# Mutational analysis of a minibinder against a DUF3006 domain-containing protein

The target was a DUF3006 domain-containing protein from Cytobacillus horneckiae.

Target sequence: MYSAYFDRKEGNQAVILIESLKKQITVHAEKLPEDCFPGTWLKIELQDGQPSHIHIDKDKTEKEQAKTAGLLAKLQSKKGKSNYKK

Starting binder sequence: MSVFRKYYFIRQVLRKLGGDLRDIYRRARRILQRFMRGEISEEEAKDQLADLIDELEDLIARENQ

Predicted complex (target, then binder):
Amino acid sequence: MYSAYFDRKEGNQAVILIESLKKQITVHAEKLPEDCFPGTWLKIELQDGQPSHIHIDKDKTEKEQAKTAGLLAKLQSKKGKSNYKK
Amino acid sequence: MSVFRKYYFIRQVLRKLGGDLRDIYRRARRILQRFMRGEISEEEAKDQLADLIDELEDLIARENQ
């Protein structure tokens, strides 16, 4: 299984990033789970380089959303820079 | 921070702000794509995304003044 990020929709195609493979793929939108939107993390199975099963990674999606919200709140209260430059 | 982690930060922050920051998004997307294609090095991609993060953070700071 690969950890993946649903980056955007282009027409009826979903553009998905797979960091471990250093690449993006496109998946037909109807293959996505129904509650899947851009910004959702996924678990993807590949067979012969093709997506065979796609699942929402709810735990990672929630964890990453909370992390982003915390960093944004910190920036808004401190009026400073994050550590993302390092 | 990896190139992808910097990109994820930019994308998720832009989604939360709800504004049309299309210029920052398009620049971040282009940098990531060039990195994935091997057109720029990991260090070049990190530096360019870090500059975009600085721009985004400056915008956030000014909005709260």
């Amino acid at each position: 299984m690969y950890s993946a990020y649903f980056d955007r929709k282009e027409g009826n195609q979903a553009v998905i990033l797979i960091e471990s493979l250093k690449k993006q793929i496109t998946v037909h939108a109807e293959k996505l789970p129904e509650d899947c939107f851009p910004g959702t993390w996924l678990k993807i199975e590949l067979q012969d380089g093709q997506p065979s099963h796609i699942h929402i990674d709810k735990d990672k999606t929630e964890k990453e959303q909370a992390k982003t919200a915390g960093l944004l709140a910190k920036l808004q209260s401190k009026k400073g820079k994050s550590n993302y430059k390092k | 921070m990896s190139v992808f982690r910097k990109y994820y930060f930019i994308r998720q922050v832009l989604r939360k702000l709800g504004g049309d920051l299309r210029d920052i998004y398009r620049r971040a997307r282009r940098i990531l794509q060039r990195f994935m294609r091997g057109e720029i090095s990991e260090e070049e991609a990190k530096d360019q995304l870090a500059d975009l993060i600085d721009e985004l953070e400056d915008l956030i700071a000014r909005e709260n003044q």

All structures and binding effects described here, however plausible, were computed rather than measured.

## The binder's N-terminus and target E19

The first trial, S2H, was predicted to be harmless but brought no gain. In the binder's opening loop, serine had formed a hydrogen bond with target E19, whereas histidine found no lasting partner. That bond therefore seemed dispensable, and the starting design remained the current lead.

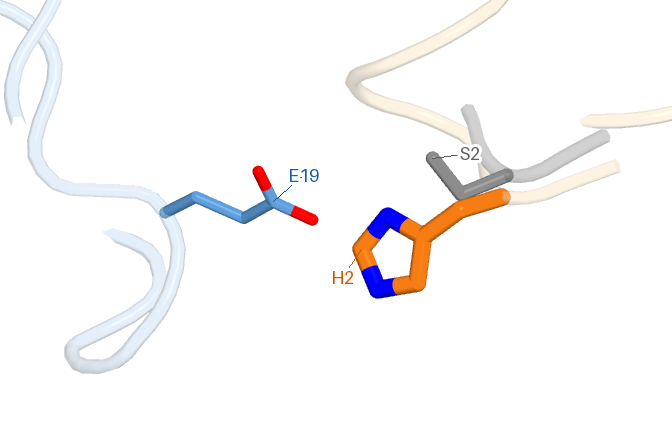
S2H beside target E19, with the old side chain in gray, the new one in orange and the target in blue. Throughout, dashed lines are the polar contacts of just the one model drawn; only those that persist from model to model count as bonds in the text.

F4L came out far behind in the prediction. The phenylalanine, in the binder's first helix, had rested against target E19 and K22. Leucine lost K22 and instead met target Y5, L17, E19 and W41, while binder Q12 lost its hold on target Y5 and W41. The smaller, branched side chain may have let the helix settle differently, at a cost that its new contacts did not repay.

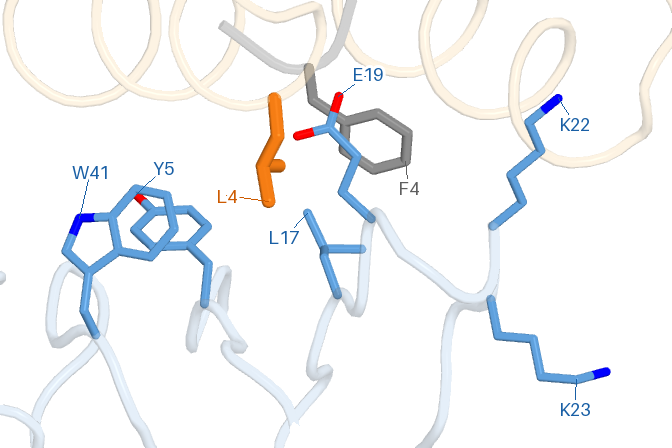
F4L with target Y5, L17, E19, K22, K23 and W41.

At the same position, F4Y was predicted to impair binding, though less severely. Tyrosine kept the contacts with target E19 and K22, but binder S2 lost its hydrogen bond to E19. Since that bond had appeared expendable, the contacts offered no clear explanation. With leucine also disfavored, the site seemed to prefer an aromatic ring without a polar hydroxyl.

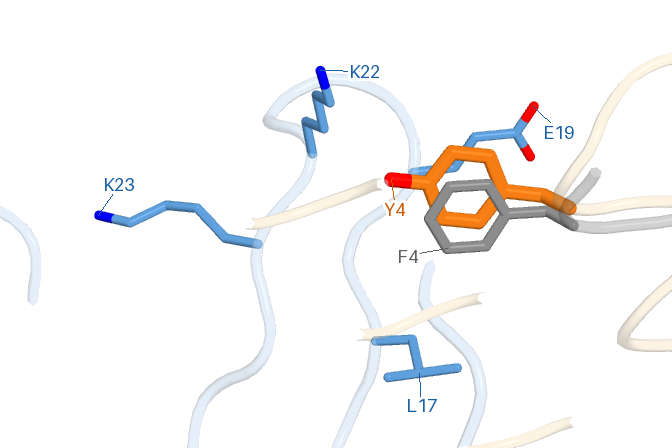
F4Y with target L17, E19, K22 and K23.

## Target K22, D7 and the leucine-rich helix

F35G was a poorer predicted binder than the current lead. In the binder's second helix, the ring had lain against target K22, whose long aliphatic stem offers a nonpolar surface. Glycine made no stable contact, and a new salt bridge from binder E42 to K22 did not compensate. Glycine's low helical propensity may have added to the cost.

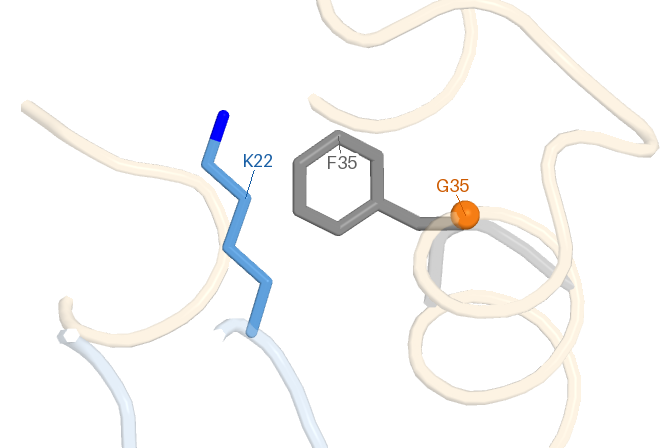
F35G beside target K22.

L17Y, in the binder's first helix, came out level in the prediction and was not kept. Both side chains touched L72 on the target's helix. Binder F9 gained target T68 while binder K16 lost target A69 and L72, so the bulkier ring appeared to redistribute the packing without improving it.

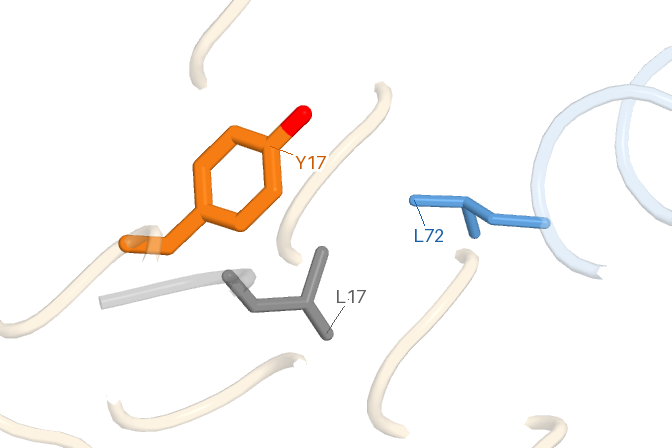
L17Y beside target L72.

The next trial, F35Q, was predicted to be harmful. Glutamine, like glycine, failed to keep the contact with target K22. Because glutamine is comfortable in a helix, the missing ring was a likelier common cause than backbone flexibility alone.

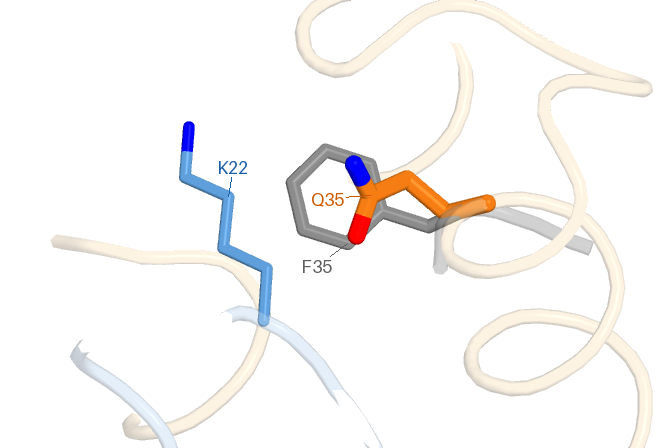
F35Q beside target K22.

R11Y also came out behind in the prediction. From the first helix, arginine had made a salt bridge with target D7 and a hydrogen bond to its backbone. Tyrosine preserved the backbone bond and lay against target Y5, D7 and P38, but could not pair with the charge. Binder R15 also lost its bond to the D7 backbone. This acidic spot apparently suited a cation better than a ring.

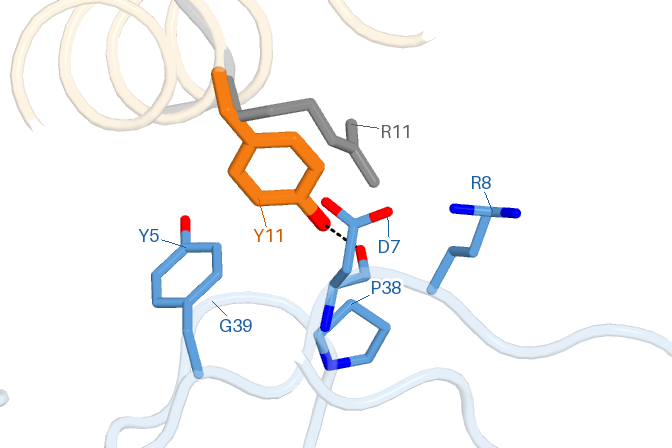
R11Y with target Y5, D7, R8, P38 and G39.

A61Q, in the third helix, left predicted binding essentially unchanged. Alanine had touched target K79, whereas glutamine only grazed target L75 and G80. The position seemed peripheral, and alanine was retained.

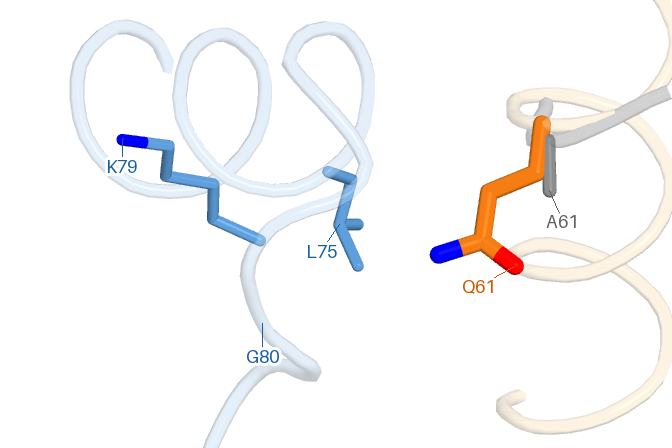
A61Q with target L75, K79 and G80.

## The target's strands

M36I was predicted to improve binding and became the current lead. Methionine, in the second helix, had stretched across target K22, K23 and Q24, and isoleucine kept only the lysines. Elsewhere, binder K6 gained a hydrogen bond to the backbone of target K86, and binder D54 met target K85. A compact, less flexible hydrophobic group may have suited the lysine stems, although the local contacts alone did not explain the gain.

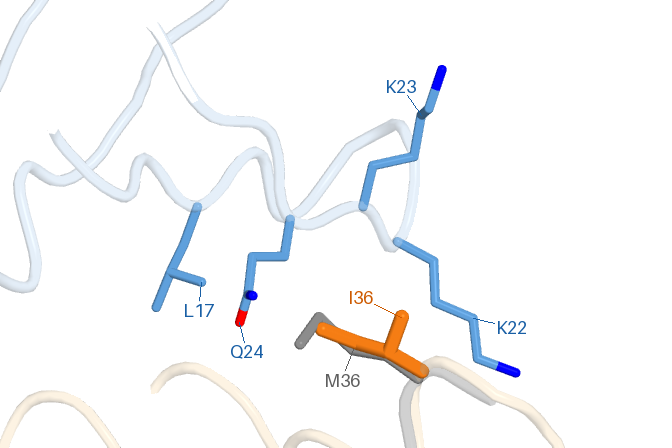
M36I with target L17, K22, K23 and Q24.

On this new background, Y8R was predicted to impair binding. The tyrosine, in the first helix, had sat against target Y5 and W41. Arginine maintained both contacts and added a salt bridge to target E19, but binder R5 lost its salt bridge to target E64, and binder Q12 parted from target Y5. A charge on this aromatic patch probably disturbed more than it contributed.

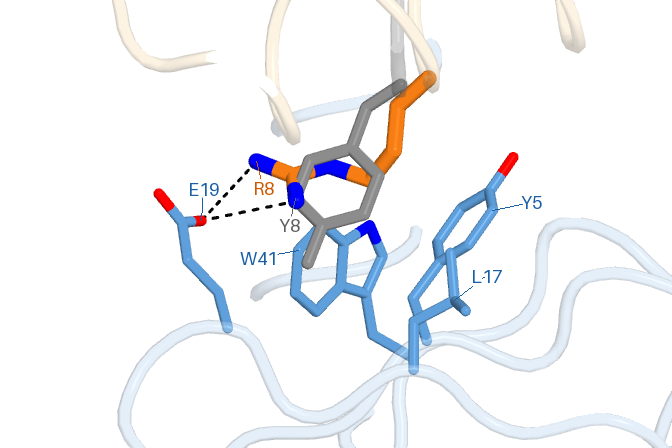
Y8R with target Y5, L17, E19 and W41.

Y25V came out even with the current lead in the prediction and was set aside. The tyrosine, in the second helix, had only brushed target D7 and R8, and valine had no persistent contact. Binder R15 gained a salt bridge to target D7 without evident benefit. The ring seemed to have contributed little.

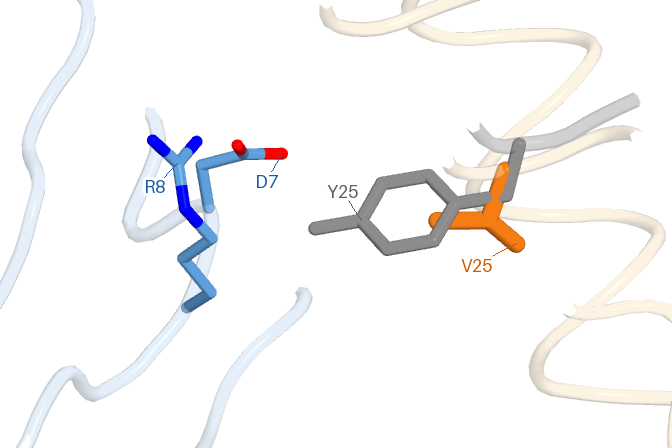
Y25V with target D7 and R8.

## The helical face around target L72

I60F was a much poorer predicted binder. In the third helix, phenylalanine touched the same target residues as isoleucine: L72, L75 and Q76. Farther away, however, binder M1 lost target Y84, and binder K6 lost its hydrogen bonds to the backbone of target Y84 and K85. The ring may have been too bulky for a close fit between the helices, unsettling the target's adjoining C-terminal tail.

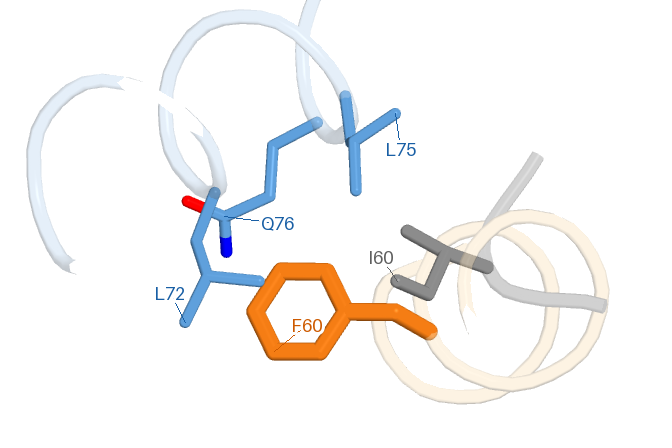
I60F with target L72, L75 and Q76.

K16R came out ahead in the prediction and joined M36I in the current lead. Lysine, in the first helix, had contacted target A69 and L72, and arginine extended this to target T68. Binder F4 also gained target L17. No new salt bridge appeared, so the benefit plausibly came from the broad guanidinium group covering more of the helical surface at the same charge.

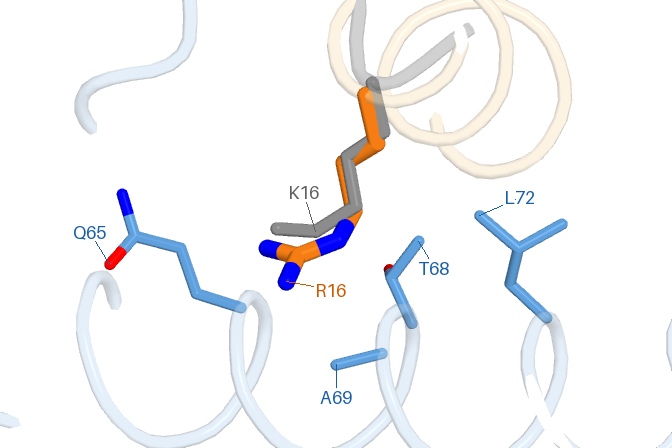
K16R with target Q65, T68, A69 and L72.

I60V was predicted to be harmful. Valine still met target L72 and L75 but, being a carbon shorter, no longer reached Q76. Together with the phenylalanine result, this suggested a site with a narrow size preference that isoleucine satisfied.

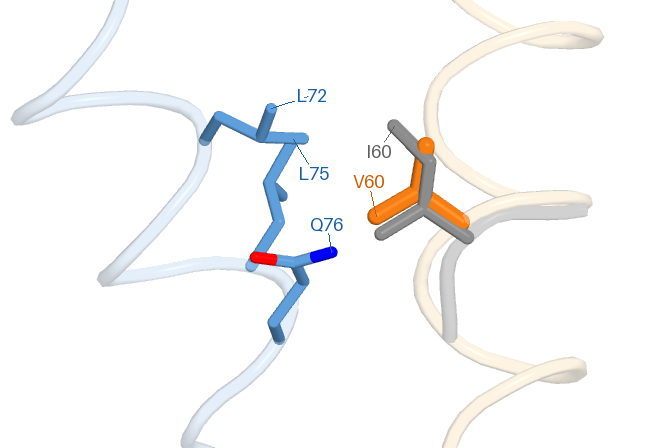
I60V with target L72, L75 and Q76.

## The K22 edge, the W41 patch and the rim near L75

F35Y was predicted to be harmless, with no advantage that would carry it forward. Tyrosine preserved both the side-chain contact with target K22 and a hydrogen bond to it from the binder's backbone. Set against glycine and glutamine, this implied that the ring mattered here and that a hydroxyl was tolerated.

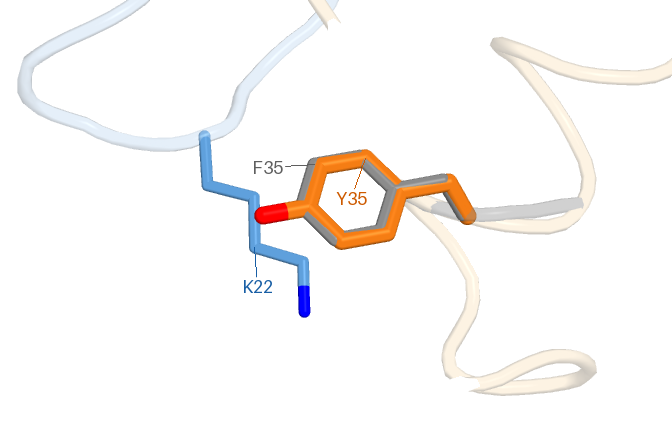
F35Y beside target K22.

I36R came out behind in the prediction. Arginine kept isoleucine's contacts with target K22 and K23, reached Q24 and formed a hydrogen bond to the K22 backbone. Meanwhile, binder F4 lost target L17, and binder N64 lost a bond to the backbone of target Q76. A positive charge beside the lysines was probably unfavorable. As with methionine, a longer reach did not make a better fit.

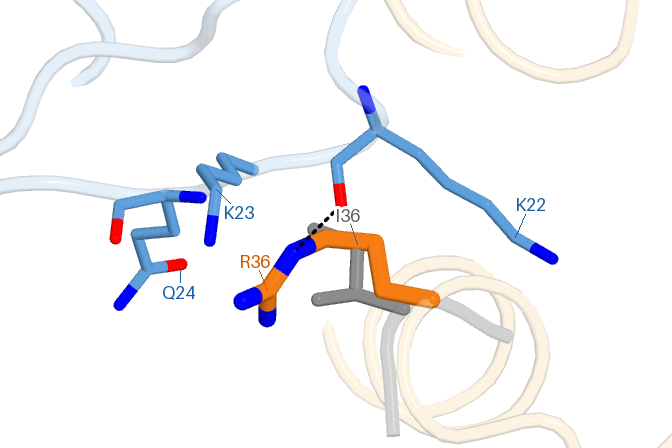
I36R with target K22, K23 and Q24.

Y8I was a better predicted binder and was added to the current lead. Isoleucine retained tyrosine's contacts with target Y5 and W41 and also engaged target L17, suggesting that a branched nonpolar group fitted this hydrophobic patch more closely. The gain came even though binder F35 lost target K22 and binder I36 lost target K23, so that edge may have mattered less in the new arrangement.

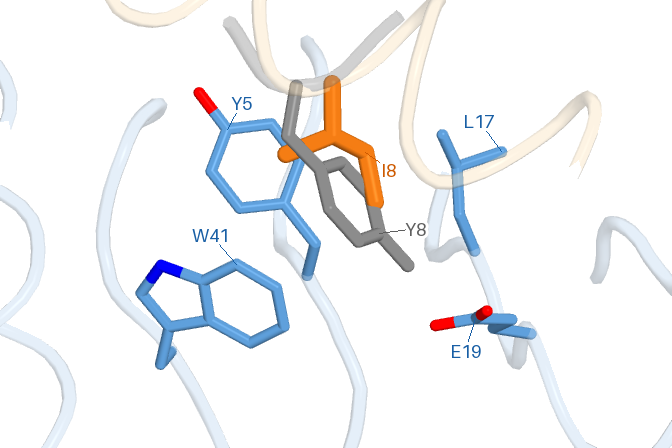
Y8I with target Y5, L17, E19 and W41.

I8R was then predicted to impair binding severely. Arginine stayed against target Y5 and W41 and again formed a salt bridge with E19, but gave up isoleucine's contact with target L17. As before, binder R5 lost target E64 and binder Q12 lost target Y5. The repeated pattern supported the inference that this patch needed nonpolar packing more than an ion pair.

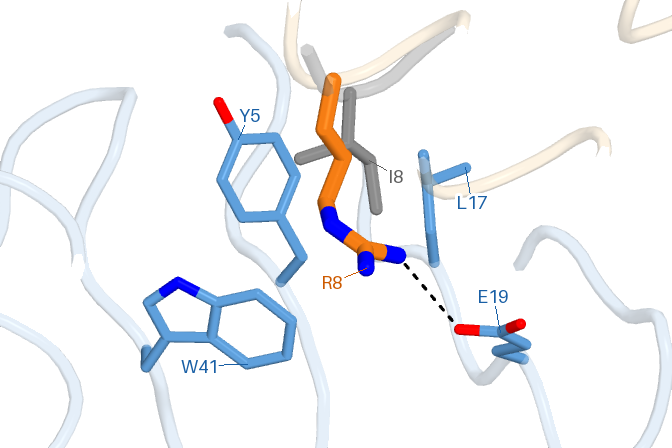
I8R with target Y5, L17, E19 and W41.

A61Q, tested again on the updated background, came out level in the prediction. Alanine had only skimmed target L75 and K78, while glutamine lay against L75 and donated a hydrogen bond to the backbone of target G80. Such bonds at an exposed rim compete with water, which may explain the lack of gain. The mutation was not kept.

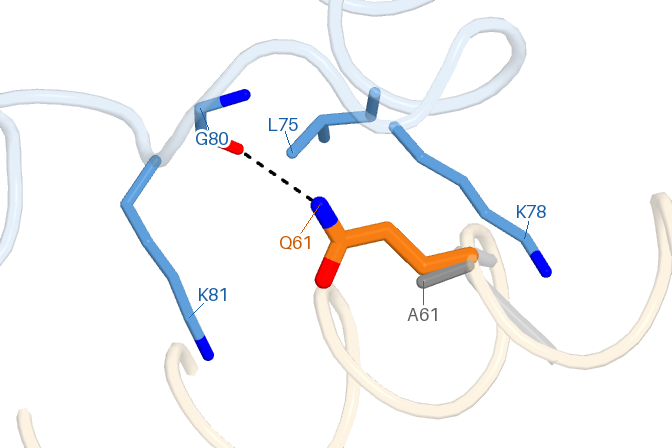
A61Q with target L75, K78, G80 and K81.

## The overall interface

The best design carried Y8I+K16R+M36I. It came out far ahead of the starting design in the prediction, and its interface was modelled with confidence.

Final binder sequence: MSVFRKYIFIRQVLRRLGGDLRDIYRRARRILQRFIRGEISEEEAKDQLADLIDELEDLIARENQ

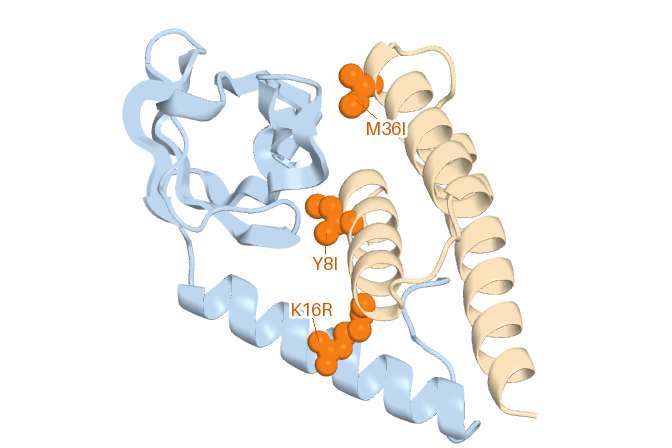
The whole final complex, with the target in pale blue, the binder in pale orange and the side chains that differ from the start as orange spheres.

The predictions favored a binder whose first helix carried much of the interface. It needed phenylalanine at position 4 against target E19 and K22, a branched hydrophobic residue such as isoleucine at position 8 on target Y5, L17 and W41, and a positive side chain at position 11 to pair with target D7. Along the target's helix, the preferred residues were arginine at binder position 16, covering T68, A69 and L72, and isoleucine at position 60, fitting against L72, L75 and Q76. Near target K22, the predictions favored a ring at binder position 35 and a compact nonpolar residue at 36, although neither kept a steady target contact in the final model. Binder positions 2, 17, 25 and 61 tolerated the substitutions tried.

The changes to avoid, according to the predictions, were arginine at binder position 8 or 36, leucine or tyrosine at 4, loss of the charge at 11 or the ring at 35, and a larger or smaller side chain at 60. Added salt bridges and hydrogen bonds did not make up for a poor fit, and the predictions generally favored side chains whose size and polarity matched the surface beneath them.